# Designing a nanobody against an antibiotic biosynthesis monooxygenase

Our target is an antibiotic biosynthesis monooxygenase from the Terrabacteria group. The site spans a helical face, an acidic loop region and neighbouring strands.

Target sequence: MFVHMSIHHPKPGKSEDLIASMHRFGSALEGAAGLREVHTLKDSRTGKLIGLAIWESEEAFRAGVSAARSAVENDPLEDWEEASEGFWLSKV

Starting nanobody: QVQLQESGGGLVQAGGSLRLSCAASGRTSSRYAIGWFRKAPGKEREFVAAISSSGGNTYYADSVKGRFAFSRDNAKNTVYLQMNSLKPEDTAVYYCVAMRDLGYLSDDSDEYDYWGQGTQVTVSS

The predicted pose of the binder on its target:
């Protein structure tokens, strides 16, 4: 199991634009070999947005993740979020 | 536009170390993932390593894992590739490369929009 997780810090008034971008990213991954789940989540306490994709393996993640490039590559993310953090996680 | 300037190449004996640097400049360059590819004579261009725009995630080719270490100084918008335990097969022109950080690191050269001029690394036996 390999987990691709991201934490996004939306700018005031930009959460919906950022959510739409994250949804396009996740939708572009649908049907990729070895993708188990993809979710866009919101931390109810802080308003941070979490992208979560669960893959069968790191190899599946690396083979499939670039399919999302064209869905988001022209998004003005610097206008929509203060910061983002990425996590590439293996089960322990 | 992103501009990439490599430095730190040179000649070293097998078992030795070198540190490559890549300075990125341009209006949005801090939002870019930075990587290294290398090209040896008679061989195809090869992925070496990549680091996320934040510096929090790294990805290494199997052939260099455990020997090369990537780090990023976001205040200077510069990445460093520490190359240890160098072997003659590491001899190549090393290219600094950049792609917009979309939440993943790629080993596919076609995904990198910006390329430096290259720096020669030569490892003598």
């Amino acid at each position: 199991m390999f987990v691709h997780m991201s934490i996004h810090h939306p700018k005031p008034g930009k959460s919906e634009d950022l959510i739409a971008s994250m949804h396009r990213f996740g939708s572009a991954l649908e049907g990729a070999a070895g993708l188990r789940e993809v979710h866009t989540l919101k931390d109810s306490r802080t308003g941070k947005l979490i992208g979560l994709a669960i893959w069968e393996s790191e190899e599946a993640f690396r083979a499939g993740v670039s399919a999302a490039r064209s869905a988001v590559e022209n998004d003005p993310l610097e206008d929509w979020e203060e910061a983002s953090e990425g996590f590439w996680l293996s089960k322990v | 536009q992103v501009q990439l300037q490599e430095s730190g190449g040179g000649l070293v004996q097998a078992g030795g170390s070198l540190r490559l640097s890549c300075a990125a400049s341009g209006r949005t360059s801090s939002r870019y993932a930075i990587g290294w590819f290398r090209k040896a004579p008679g061989k195809e261009r090869e992925f070496v390593a990549a680091i996320s725009s934040s510096g929090g995630n790294t990805y290494y080719a199997d052939s260099v894992k455990g020997r090369f270490a990537f780090s990023r100084d976001n205040a200077k918008n510069t990445v460093y590739l520490q190359m240890n335990s160098l072997k003659p097969e590491d001899t190549a022109v090393y290219y600094c490369v950049a792609m917009r950080d979309l939440g993943y690191l790629s080993d596919d050269s076609d995904e990198y929009d910006y390329w430096g001029q290259g720096t020669q690394v030569t490892v003598s036996s």

Every structure and outcome here is computed rather than measured, with effects on binding predicted from modelled interfaces.

At the start, binder R31 and R100 form salt bridges with target E81 and E78, respectively, while binder E111 and D113 pair with target R69. In CDR3, L102 and Y104 rest on the helical face, and L105 joins Y59 of CDR2 against target W88. Each round mutates the best binder so far, which we call the baseline.

## Round 1: R31F/R100H

R31F/R100H ranks far lower than the starting design. These CDR1 and CDR3 arginines pair with target E81 and E78, and R100 also hydrogen-bonds to the backbone of target E73 and D75. The variant has no reliable pose, but losing positive charge beside an acidic patch is a plausible cause.

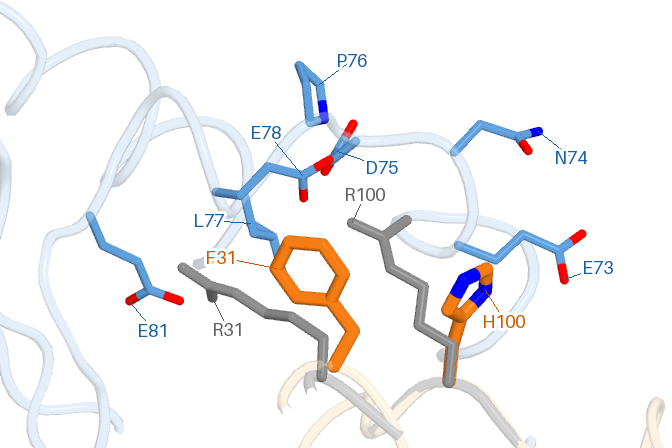
R31F/R100H laid onto the earlier pose near target E73, D75, E78 and E81, with old side chains gray, new ones orange and target residues blue. The close-ups each come from a single predicted structure, whose polar contacts are dashed; the discussion ignores those that don't recur across predictions.

## Round 2: S29E/N57L

S29E/N57L gives a large predicted gain and becomes the baseline. In CDR2, position 57 trades a hydrogen bond to the backbone of target G86 for contact with target W88, whose broad ring suits leucine. In CDR1, position 29 goes from no stable contact to grazing target E78, and nearby R31 adds a backbone hydrogen bond to E78 and packing against target E81. The leucine looks the likelier contributor, though neither mutation is tested alone.

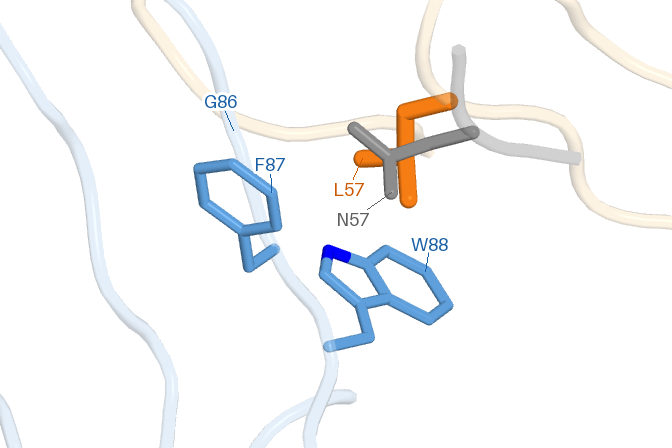
N57L beside target G86, F87 and W88.

## Round 3: L102F/G103V

L102F/G103V scores below the baseline. In CDR3, F102 keeps leucine's contacts with target R69, V72 and E73 and adds L77. Binder V103 retains the backbone hydrogen bond to target H4 and reaches S6 and E85. These added contacts don't explain the loss, although the extra bulk may strain the loop.

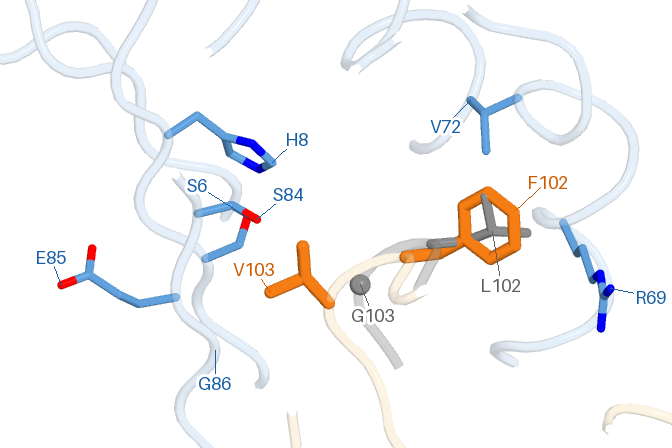
L102F/G103V with target S6, R69, V72 and E85.

## Round 4: L102I/Y104F

L102I/Y104F is predicted to bind far worse. In the baseline, both residues lie on the helical face, with binder Y104 against target F25, V65 and S66. The mutations merely move a branch and remove a hydroxyl, yet the variant cannot be placed with confidence. Perhaps this surface needs a precise fit as well as hydrophobicity.

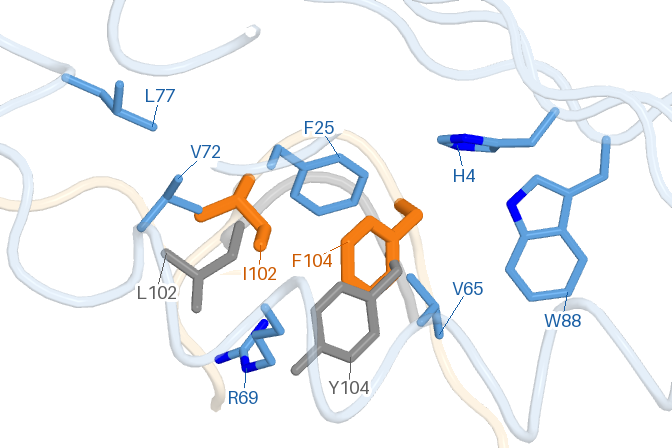
L102I/Y104F among target F25, V65, R69 and V72.

## Round 5: R31T/L57V

With R31T/L57V, predicted affinity is much lower. No dependable pose emerges, so we reason from the old contacts. Threonine cannot reproduce arginine's salt bridge to target E81, and valine may be too short to cover target W88.

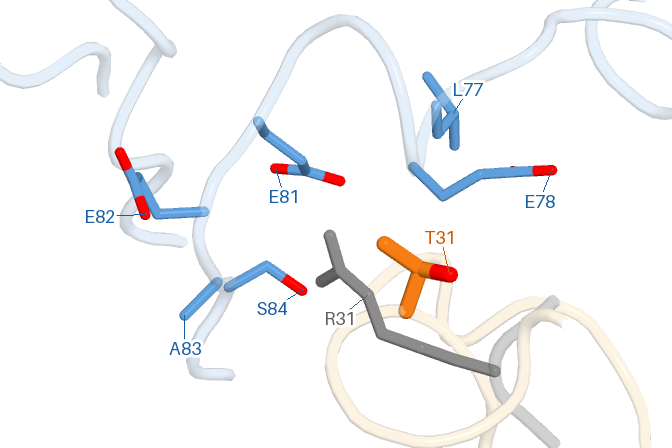
R31T near target E78 and E81.

## Round 6: S30Y/E111Q

S30Y/E111Q ranks higher, and we carry both mutations forward. In CDR1, Y30 lies against target E78, which serine only brushes. In CDR3, Q111 gives up the salt bridge to target R69 but keeps the backbone hydrogen bond and adds contact with target S66. Binder D107 also gains a salt bridge to target R62. Together, these additions seem to outweigh the lost charge pair.

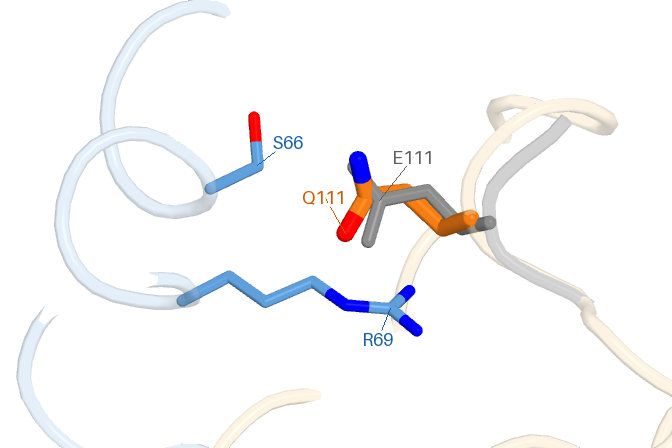
E111Q beside target S66 and R69.

## Round 7: R100L/Q111Y

R100L/Q111Y brings a large predicted loss. The nanobody sits differently: position 100 leaves target E73, D75 and E78 for R62, while position 111 leaves target S66 and R69 for W88. This suggests that the arginine helps orient the binder, although the tyrosine could also drive the move.

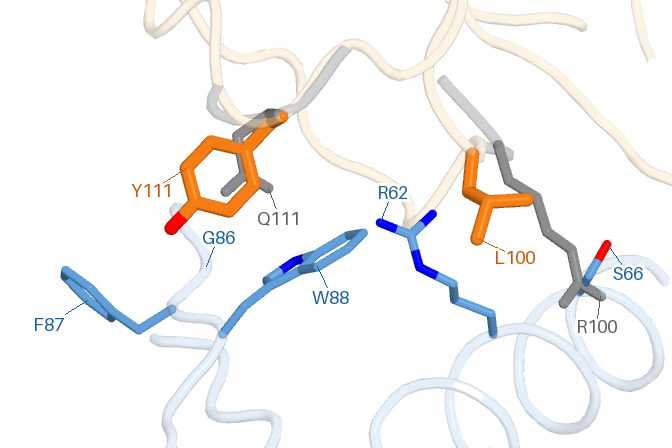
R100L/Q111Y near target R62, S66 and W88, with the old binder laid onto the new pose.

## Round 8: R31K/G103S

R31K/G103S scores far below the baseline. Binder K31 keeps the packing and backbone hydrogen bond at target E78, but loses arginine's salt bridges to E78 and E81 and its packing on E81. Binder S103 still hydrogen-bonds to target H4. Arginine's broad, forked tip may span these glutamates as lysine cannot, though replacing the flexible glycine may also cost something.

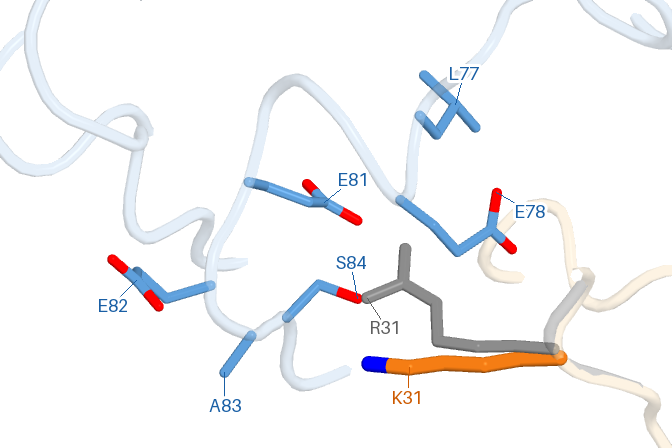
R31K near target E78, E81 and E82.

## Round 9: E29H/L102F/Q111W/D113Q

E29H/L102F/Q111W/D113Q ranks much lower. In the baseline, binder E29 is peripheral, while L102, Q111 and D113 all meet target R69. The new pose is uncertain, but crowding that arginine with rings while removing its acidic partner could account for the result.

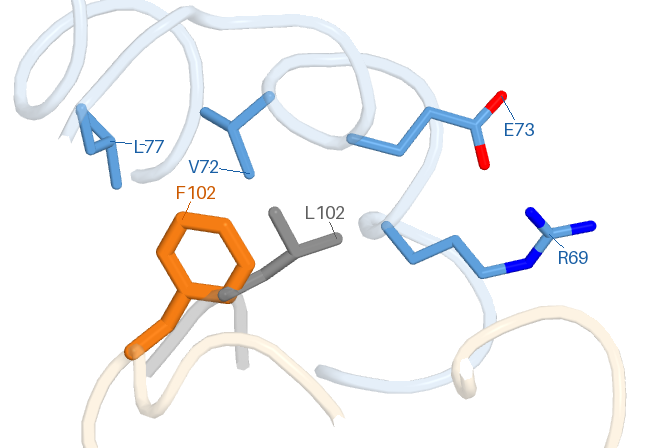
L102F with target R69, V72, E73 and L77.

## Round 10: E29R/R100N/Y104L/L105R

For E29R/R100N/Y104L/L105R, predicted affinity is far lower. The binder loses the arginine paired with target E78 and the ring against target F25, V65 and S66. It also puts a charge where leucine meets target W88 and reverses another at the rim. With no trustworthy pose, we cannot apportion the damage.

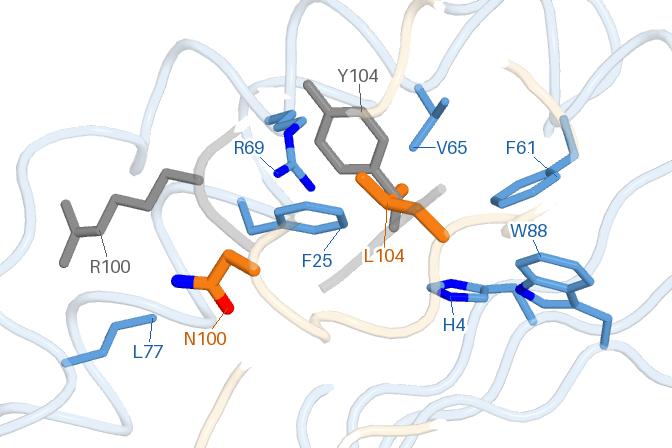
R100N/Y104L with target F25, V65, R69 and L77.

## Round 11: R31K/Y59F/G103S/Q111G

R31K/Y59F/G103S/Q111G is predicted to bind much worse. The pose shifts, and position 31 exchanges its salt bridges for a backbone-to-backbone hydrogen bond with target E82, while binder R27 meets target E78 but approaches the like-charged K11. On the binder, S103 keeps its hydrogen bond, F59 has no lasting contact, and G111 only skims target R69. Even unchanged L57 and L102 lose packing, so the cost appears widely spread.

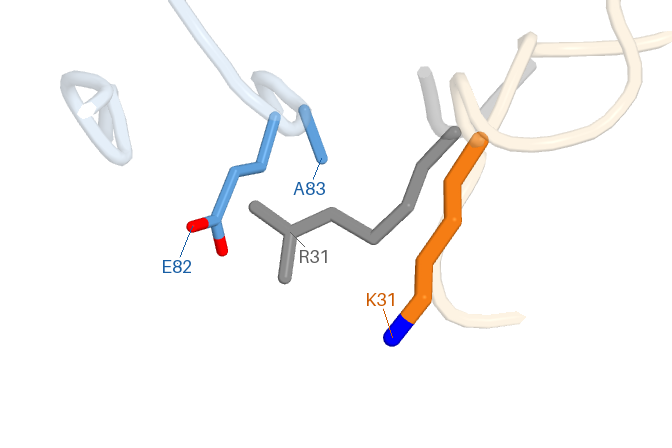
R31K near target E82 and A83, with the old binder laid onto the new pose.

## Round 12: S54Y/L102I

S54Y/L102I produces a large predicted loss. Binder S54, in CDR2, hardly reaches target S84, while L102 sits against target R69, V72 and E73. The variant's placement is unresolved, as in round 4. That casts suspicion on the shared isoleucine without isolating it.

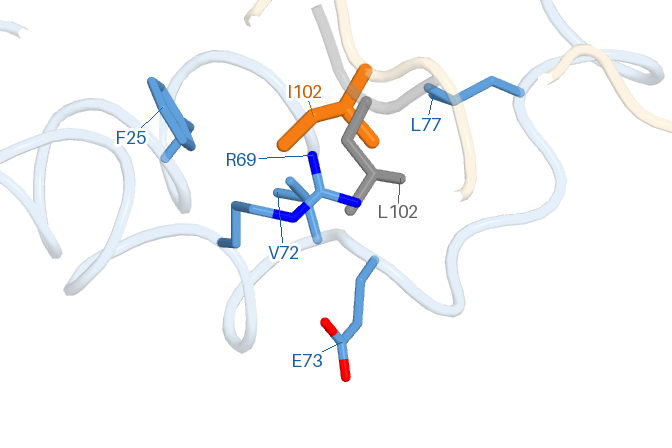
L102I among target R69, V72, E73 and L77.

## Round 13: Y32W/G56R/Y59F/L105V

Y32W/G56R/Y59F/L105V scores above the baseline and replaces it. In CDR2, R56 forms a salt bridge with target E85, where glycine offers no steady contact. Binder F59 loses tyrosine's hydrogen bond to target R62 but stays against R62 and W88, and binder L57 extends to target G86 and F87.

Binder V105 preserves contact with target W88, while position 32 has no stable partner before or after. The new charge pair and broader strand packing are plausible reasons, but the gain belongs to the whole set.

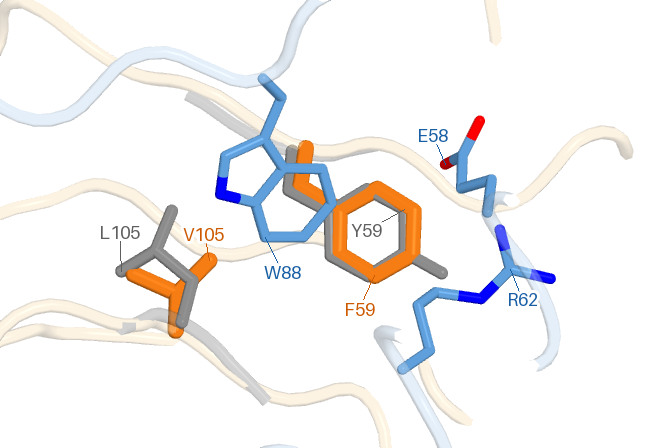
Y59F/L105V beside target E58, R62 and W88.

## Round 14: F59Q/R100H

F59Q/R100H ranks far lower. Glutamine removes the ring lying against target R62 and W88. Histidine, short and mostly neutral, is unlikely to replace arginine at target E73, D75 and E78. Either could matter, and there is no convincing pose to inspect.

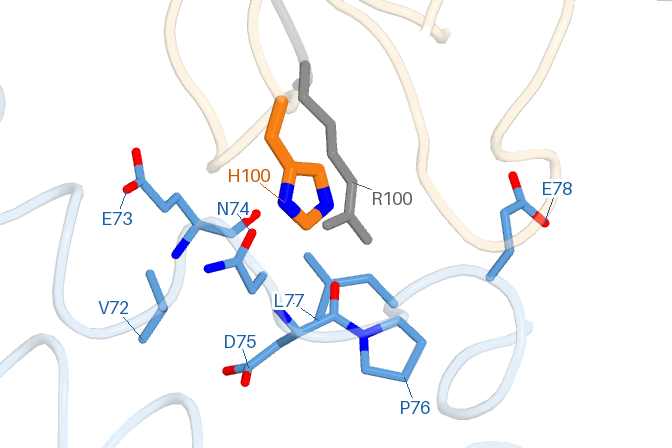
R100H near target E73, D75 and E78.

## Round 15: R56E/L57Q

R56E/L57Q lowers predicted affinity sharply. Position 56 now brings a negative charge close to target E85, turning attraction into likely repulsion. Binder Q57 touches target G86 and hydrogen-bonds to its backbone, but loses F87 and W88, recalling the starting asparagine. Binder Y104 also loses contact with target S66.

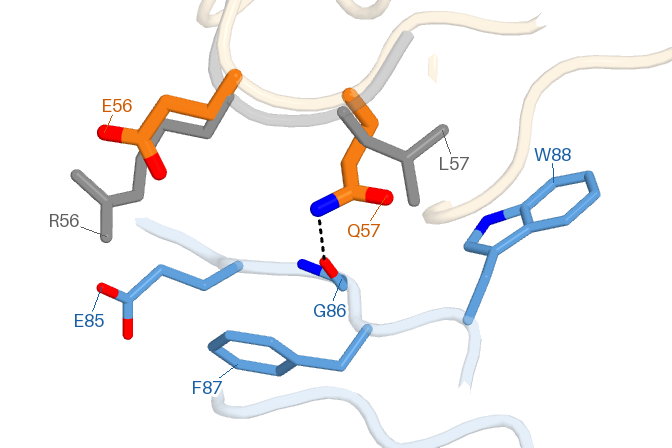
R56E/L57Q along target E85, G86, F87 and W88.

## Round 16: R31H/R100K/L102E/Q111N

R31H/R100K/L102E/Q111N scores far below the baseline. It replaces the arginines facing target E78 and E81, puts an acid where leucine meets target V72 and E73, and shortens the side chain at target S66. Each could hurt, but the pose is too uncertain to tell.

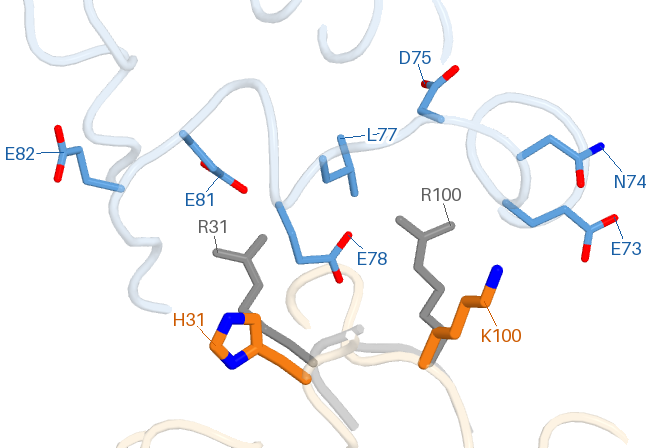
R31H/R100K laid onto the earlier pose near target E73, D75, E78 and E81.

## What this target wants

The best design comes from round 13 and carries S29E/S30Y/Y32W/G56R/N57L/Y59F/L105V/E111Q. It is predicted to bind far better than the start, with a confidently modelled interface.

Final nanobody: QVQLQESGGGLVQAGGSLRLSCAASGRTEYRWAIGWFRKAPGKEREFVAAISSSGRLTFYADSVKGRFAFSRDNAKNTVYLQMNSLKPEDTAVYYCVAMRDLGYVSDDSDQYDYWGQGTQVTVSS

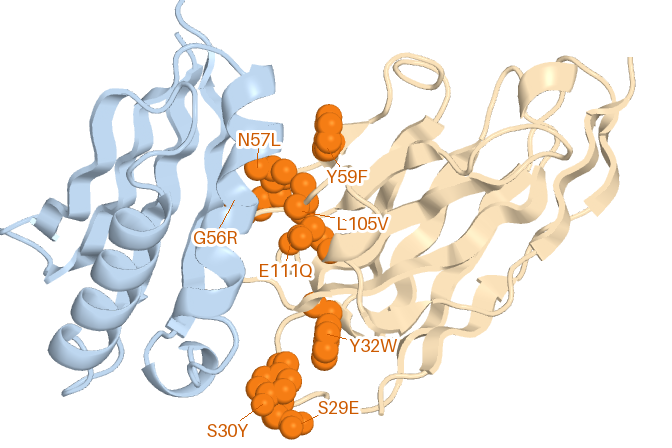
The final complex, with the target pale blue, the binder pale orange and side chains that differ from the start as orange spheres.

The predictions favor binder arginines facing the acidic residues: 31 at target E78 and E81, 100 at E78 and the nearby loop backbone, and 56 at E85. Around target W88, they favor hydrophobic side chains, here binder L57, F59 and V105. On the helical face, they favor keeping binder L102 and Y104, with glycine between them. Binder D107 and D113 complement target R62 and R69, while binder Y30 and Q111 add packing.

Because mutations always arrive in groups, each preference is an inference. Still, the predictions argue against replacing binder R31 or R100, even with lysine, and against an acid at 56, a polar amide at 57, or reshaping positions 102 to 104.